# Edits to a nanobody against an SbsA Ig-like domain-containing protein

The target is an SbsA Ig-like domain-containing protein from a Poribacteria bacterium, and the sequence used may represent a single domain. The binding site consists of β-strand surface and adjoining loops, with both nonpolar and acidic side chains. The binder is a 118-residue nanobody. All structures and binding effects described here are computed predictions, not measurements.

Target sequence: MAGSPVRRWARAAPGVALAALISVLHVGCDGDSDGVDLGDVTPPSVLATSPMAGDEAGPDVRLTVVFDEDVDSGSAADGISLIGVAGSVAYDAPTRTAAFEPDEPLDPGAYTLSIRSVRDLAGNVMVGAVTVSFVVR

Starting binder sequence: EVQLVESGGGLVQPGGSLRLSCAASDYTFSTYNMGWYRQAPGKGREFVAAISTRGNTAYADSVKGRFTISRDNSKNTVYLQMNSLRAEDTAVYYCAAYNSYGVNEAYWGQGTQVTVSS

Numbering is sequential along each chain and follows no antibody scheme. In the starting model, the binder's CDR1, CDR2 and CDR3 loops converge on target Leu47, CDR2 reaches target Asp68 and Glu69, and framework Tyr37 and Trp108 lie against target Met52. Every edit is made in the binder and judged against the reference, the best design so far.

## Design 1: serine 52 to isoleucine, glycine 102 to methionine

Together, these edits are predicted to loosen the binder's hold greatly. In the reference, CDR2 Ser52 rests against target Asp68, and CDR3 Gly102 grazes target Val46 and Val130. Both replacements add nonpolar bulk and might crowd the interface, but no reliable binding geometry emerges, and neither can be blamed alone.

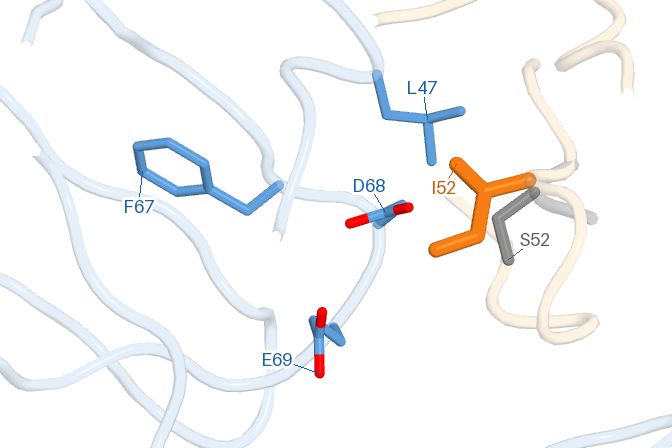
Serine 52 to isoleucine, overlaid on the earlier pose near target Leu47, Asp68 and Glu69, with the old side chain gray, the new one orange and target residues blue. Here and below, any dashes link polar atoms that lie close in one sampled model; the text goes by what most predictions agree on, which may be fewer bonds.

## Design 2: serine 52 to threonine, arginine 54 to glycine

With these CDR2 edits, predicted binding goes down. Thr52 preserves the contact with target Asp68. Arg54 forms salt bridges with target Asp40 and Glu69 and a hydrogen bond to the Thr42 backbone, all of which glycine gives up as the binder moves. Removing a positive charge from this acidic patch is a plausible cause, though the edits are not separated.

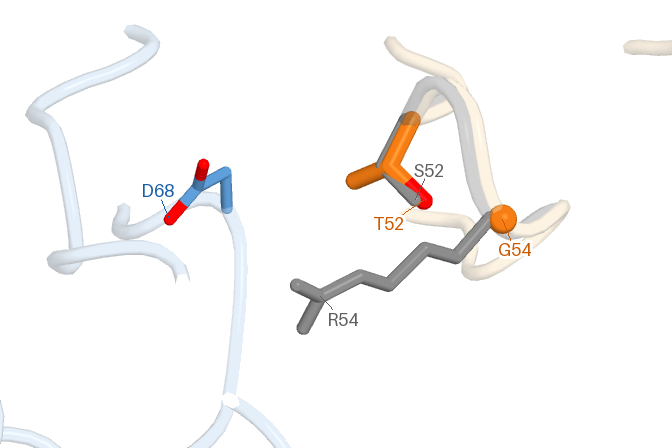
Serine 52 to threonine and arginine 54 to glycine near target Asp68, with the old binder overlaid on the new pose.

## Design 3: arginine 54 to lysine

This edit yields a binder predicted to be about equivalent to the reference. In a shifted pose, Lys54 still touches target Thr42 and pairs with Glu69, but loses the Asp40 salt bridge and the backbone hydrogen bond. A positive charge here may matter more than arginine's full network. Arg54 is retained.

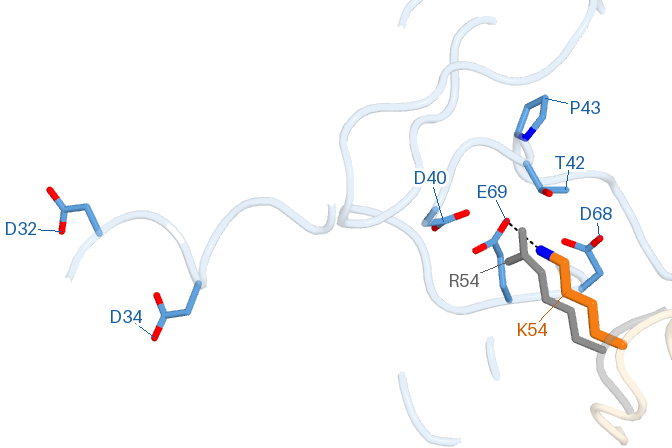
Arginine 54 to lysine, with target residues including Asp40, Thr42 and Glu69.

## Design 4: asparagine 33 to proline, tyrosine 101 to serine

This pair is predicted to be strongly unfavorable for binding. In the reference, CDR1 Asn33 hydrogen-bonds to target Ser45 and touches Leu47, while CDR3 Tyr101 lies against target Val127. Proline cannot donate a hydrogen bond and serine lacks the aromatic surface, so either could contribute. The variant cannot be placed with confidence.

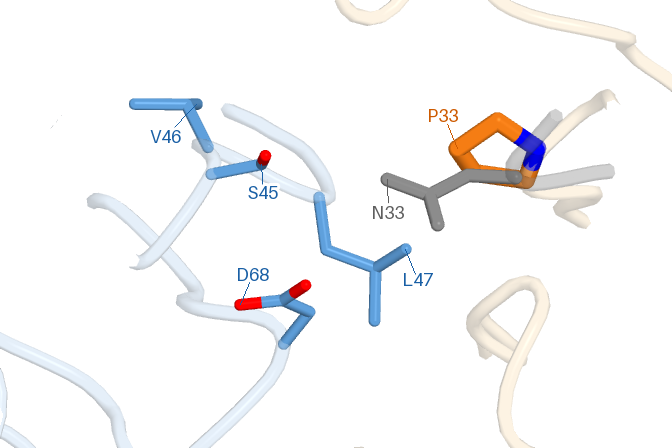
Asparagine 33 to proline near target Ser45, Val46, Leu47 and Asp68.

## Design 5: asparagine 56 to glycine, serine 100 to glycine

After these edits, the binder shows a predicted loss in affinity. CDR2 Asn56 hydrogen-bonds to the backbone of target Asp68, whereas Gly56 only brushes the target in an altered pose. CDR3 position 100 makes marginal contact before and after. The lost bond or greater loop flexibility could be responsible.

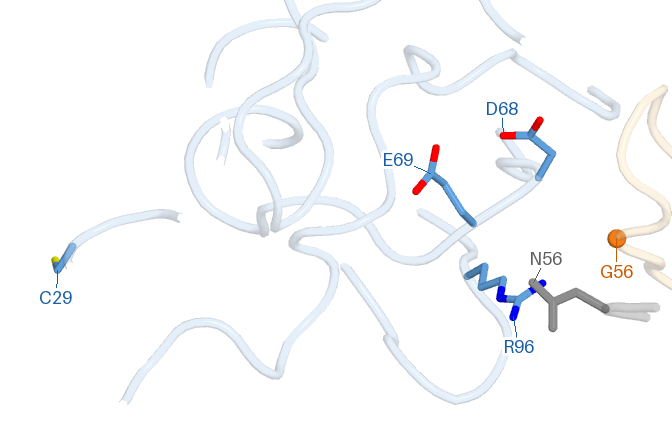
Asparagine 56 to glycine near target Asp68, Glu69 and Arg96.

## Design 6: tyrosine 98 to aspartate

The modelled effect of this edit is a looser hold. CDR3 Tyr98 lies against target Leu47 and hydrogen-bonds to its backbone. Asp98 makes no lasting contact, and the binder adopts a different pose. A short, charged side chain probably suits this nonpolar spot poorly.

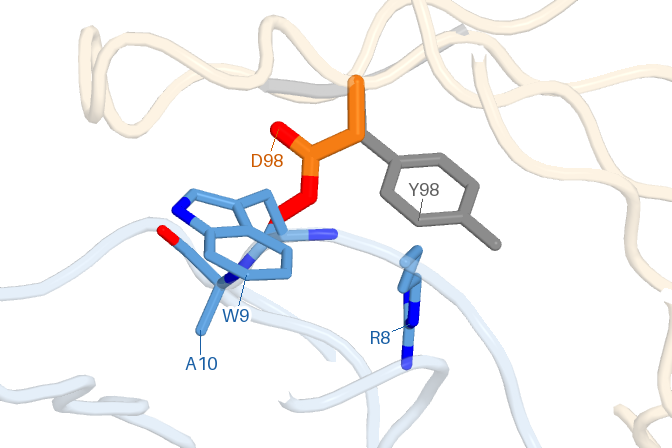
Tyrosine 98 to aspartate near target Arg8, Trp9 and Ala10, with the old binder overlaid on the new pose.

## Design 7: glycine 102 to glutamate

With this edit, predicted binding stays about level. Where glycine skims target Val46 and Val130, Glu102 meets target Pro5 in a shifted pose. Binder Tyr37 gains a hydrogen bond to the target Thr49 backbone, while binder Ser52 leaves target Asp68 and binder Arg54 loses its bonds to target Asp40 and Thr42. These changes may offset one another, and Gly102 stays.

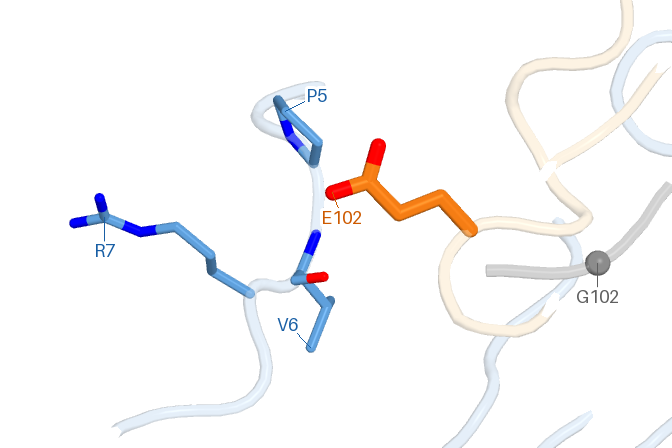
Glycine 102 to glutamate near target Pro5, Val6 and Arg7, with the old binder overlaid on the new pose.

## Design 8: serine 52 to histidine, tyrosine 98 to valine

These edits yield a binder with about the reference's predicted affinity. His52 keeps the contact with target Asp68, reaches Leu47 and hydrogen-bonds to Ser45, while Val98 gives up tyrosine's contacts with target Leu47. The binder resettles, gaining framework contacts with target Thr49, Val66 and Pro94 and losing several made by its Arg54. Such gains may compensate for the missing tyrosine. Neither edit is kept.

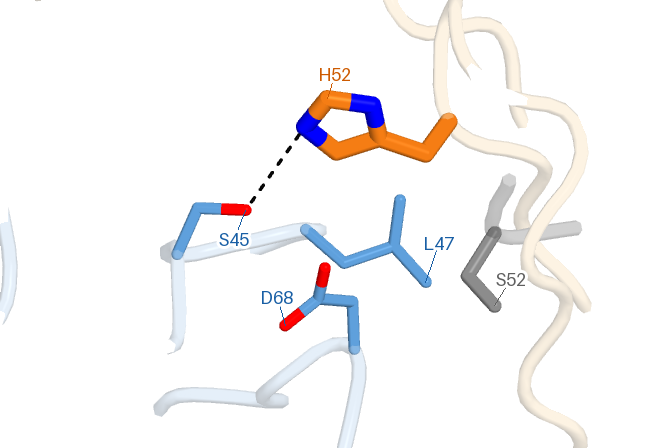
Serine 52 to histidine near target Ser45, Leu47 and Asp68.

## Design 9: alanine 58 to lysine

This edit is predicted to be unfavorable for binding. CDR2 Ala58 sits at the fringe of target Leu47 and Val66, and the lysine variant has no dependable pose. A long, charged side chain may be hard to accommodate beside these nonpolar residues.

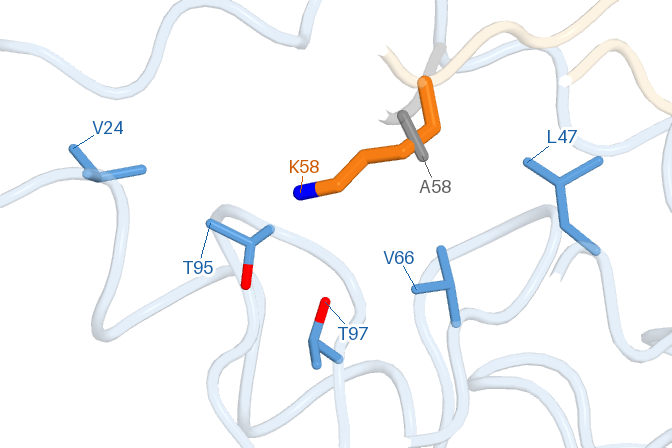
Alanine 58 to lysine, with target residues including Leu47, Val66 and Thr95.

## Design 10: isoleucine 51 to arginine

After this edit, predicted affinity is roughly at parity with the reference. Either side chain at this CDR2 position scarcely reaches target Leu47, which may explain the tolerance. As the binder shifts, its framework Arg45 gains a salt bridge with target Asp55, while its Ser52 and Arg54 lose contacts. The edit is not carried forward.

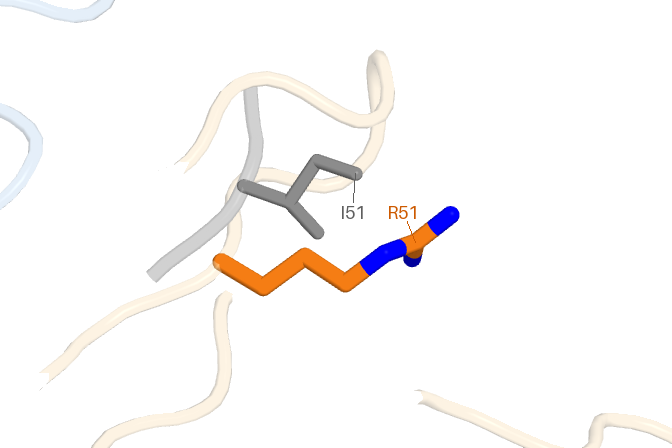
Isoleucine 51 to arginine, with no target residue close enough to be drawn.

## Design 11: valine 103 to threonine

The predicted effect of this edit is a tighter hold. CDR3 Val103 grazes target Leu47, and the similarly sized but polar Thr103 lightly meets target Ala53, Thr131 and Val132 in an adjusted pose. Binder Tyr37 and Ser100 gain hydrogen bonds to the backbone of target Thr49 and Val46, respectively, and binder Tyr98 reaches target Met52.

Binder Ser52 and Arg54 lose the same contacts as in design 7. Threonine's own contacts do not explain the gain, which may come from the reseating of the binder. This design becomes the reference.

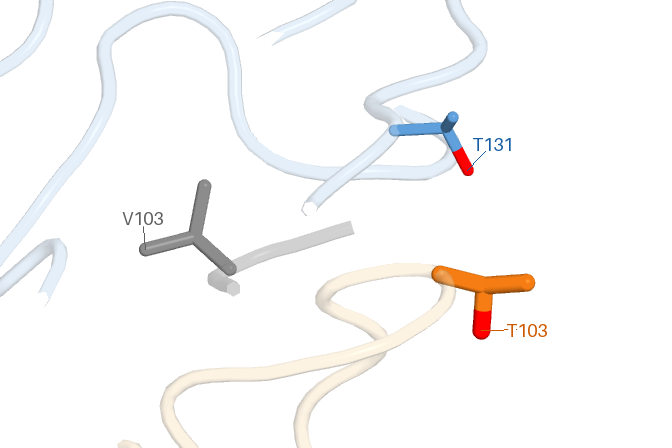
Valine 103 to threonine near target Thr131, with the old binder overlaid on the new pose.

## Design 12: asparagine 33 to glycine

With this edit, predicted binding falls sharply. Asn33 rests against target Leu47 in the reference, and without its side chain no trustworthy pose is found. Together with design 4, this suggests that Asn33 helps cover the leucine or maintain the shape of CDR1.

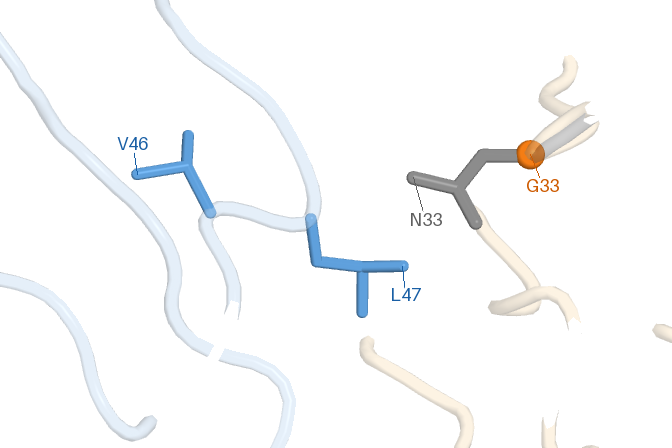
Asparagine 33 to glycine near target Val46 and Leu47.

## Design 13: serine 52 to asparagine, asparagine 104 to leucine

These edits yield a binder predicted to be tighter. Ser52 only skims target Leu47, whereas Asn52 presses against it and hydrogen-bonds to target Asp68. In CDR3, Asn104 hydrogen-bonds to target Thr49 and touches Val130; Leu104 trades that bond for nonpolar contact with Thr49, Val130 and Val132.

Binder Arg54, Asn56 and Tyr98 lose contacts with target Thr42, Asp68 and Leu47, respectively. This comparison alone cannot divide the credit, and both edits enter the reference.

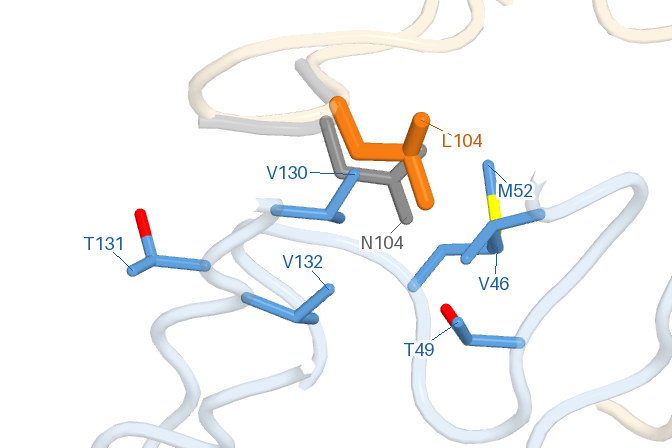
Asparagine 104 to leucine, with target residues including Thr49, Val130 and Val132.

## Design 14: asparagine 52 to serine

This reversion is predicted to be about neutral for binding. Ser52 loses the hydrogen bond to target Asp68 and most contact with target Leu47, which binder Asn33 now touches. Leu104 therefore probably accounts for the preceding gain, consistent with leucine suiting a valine-lined surface. The reference keeps Asn52.

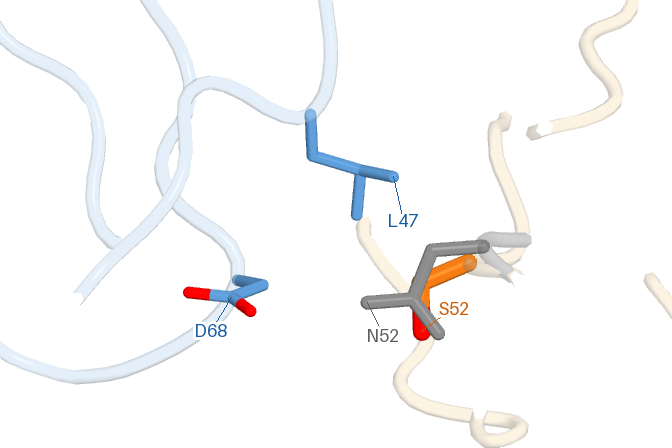
Asparagine 52 to serine near target Leu47 and Asp68.

## Design 15: threonine 57 to tyrosine

After this edit, the binder shows near parity with the reference in predicted affinity. CDR2 position 57 hydrogen-bonds to target Arg96 through its own backbone in both designs, which likely explains why the side chain matters little. Thr57 remains.

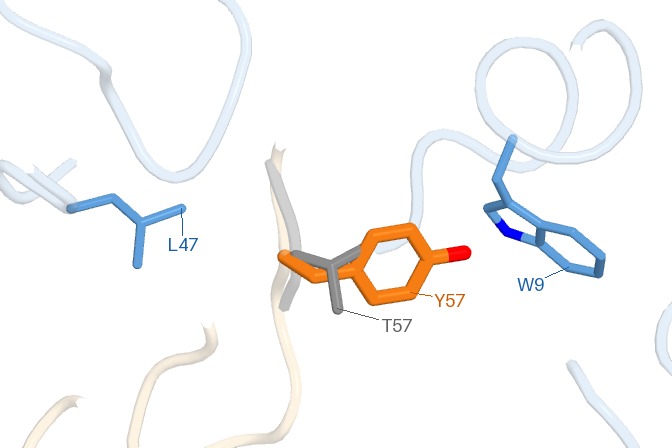
Threonine 57 to tyrosine near target Trp9 and Leu47, with the old binder overlaid on the new pose.

## Design 16: alanine 50 to tyrosine, glycine 102 to phenylalanine

The computed effect of this pair is a far looser hold. In the reference, CDR2 Ala50 fits against target Leu47, and Gly102 forms backbone-to-backbone hydrogen bonds with target Ala129 and Thr131. The variant gives no credible pose. A ring could obstruct either close approach, although design 7 shows that position 102 accepts glutamate in an earlier background.

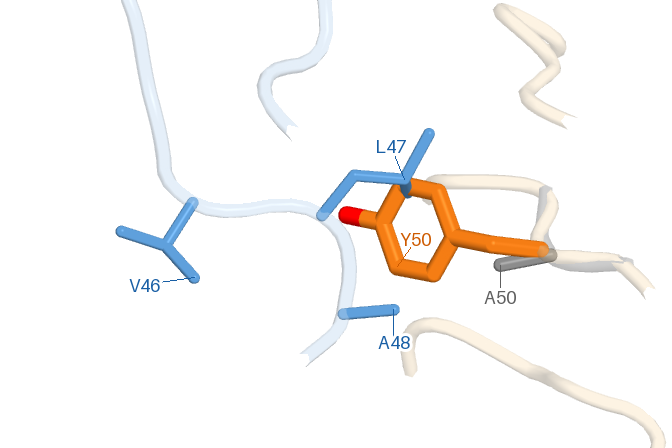
Alanine 50 to tyrosine, overlaid on the earlier pose near target Val46, Leu47 and Ala48.

## Design 17: asparagine 56 to arginine, tyrosine 98 to leucine

With these edits, predicted binding drops steeply. Asn56 has only glancing contact with target Leu47 and Asp68, while Arg56 lies against Asp68 and forms a salt bridge with Glu69. Leu98 retains tyrosine's contact with target Met52 but not its hydrogen bond to the Leu47 backbone.

Binder Thr103 and Leu104 gain hydrogen bonds to target Thr131, and binder Arg45 loses its salt bridge with target Asp55. This mix of gains and losses does not explain so large a decline.

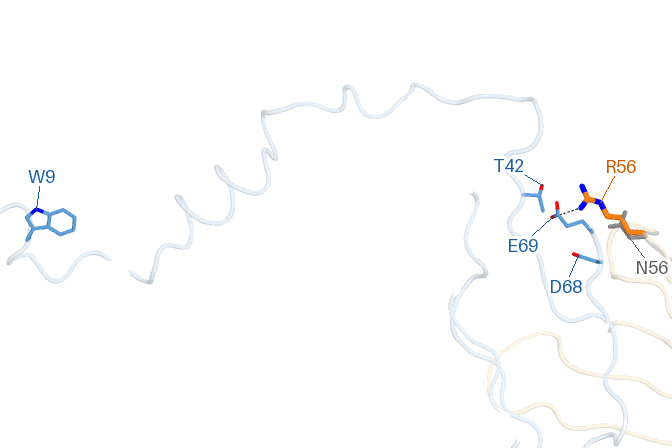
Asparagine 56 to arginine, with target residues including Asp68 and Glu69.

## Design 18: asparagine 56 to isoleucine

This edit yields a binder with tighter predicted binding. Ile56 settles against target Asp68, which Asn56 only brushes, while binder Asn52 loses contact with target Leu47. Isoleucine cannot pair with the acidic group, so a closer fit against the rest of the residue is a plausible benefit. The edit is kept.

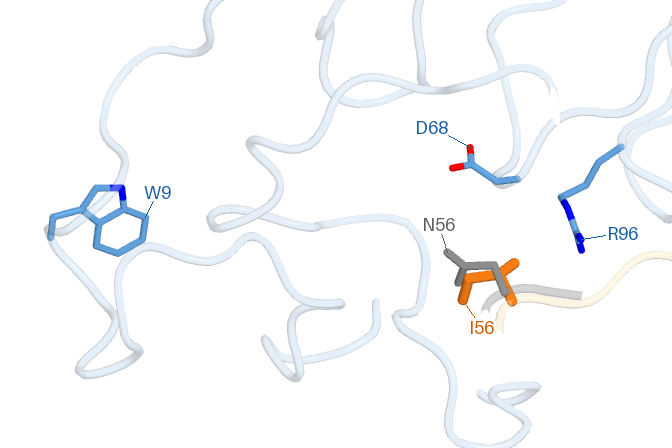
Asparagine 56 to isoleucine near target Trp9, Asp68 and Arg96.

## The resulting binder

Design 18 is the best overall, with a confidently modelled interface and far better predicted binding than the start. It carries serine 52 to asparagine, asparagine 56 to isoleucine, valine 103 to threonine and asparagine 104 to leucine.

Final binder sequence: EVQLVESGGGLVQPGGSLRLSCAASDYTFSTYNMGWYRQAPGKGREFVAAINTRGITAYADSVKGRFTISRDNSKNTVYLQMNSLRAEDTAVYYCAAYNSYGTLEAYWGQGTQVTVSS

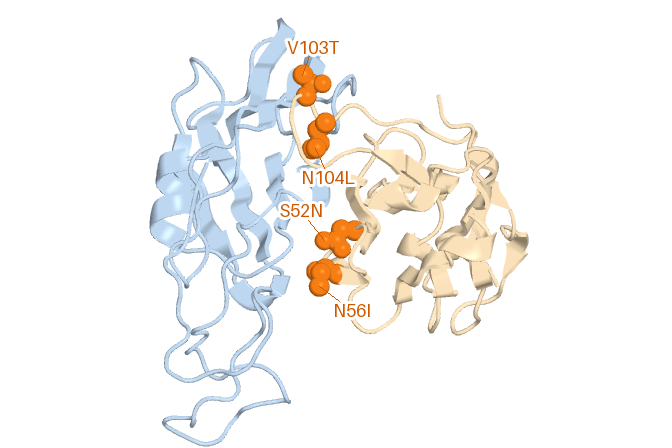
The final complex, with the target pale blue, the binder pale orange and side chains that differ from the start as orange spheres.

## What the predictions favor at this site

The predictions favor nonpolar coverage of the target's strands. Binder Leu104 covers target Thr49, Val130 and Val132, binder Ala50 meets target Leu47, and binder Phe47 meets target Ala48 and Val66. The binder's aromatic Tyr37, Tyr98 and Trp108 gather around target Met52.

Hydrogen bonds to the target backbone accompany this packing: binder Tyr37, Lys64, Tyr98 and Gly102 bond to target Thr49, Pro94, Leu47 and Thr131, respectively. Positive side chains suit the acidic loops, with binder Arg45 pairing with target Asp55 and binder Arg54 now with target Asp68. The framework contacts appear in the models but are not tested by edits.

Isoleucine at binder position 56 and threonine at 103 are each favored over the original residue, while positions 51, 52 and 57 allow some variation. The predictions argue against glycine at 33, lysine at 58 and aspartate at 98. Bulky residues at 50 and 102, glycine at 54 or 56, and arginine at 56 with leucine at 98 also warrant caution, although that evidence comes only from paired edits.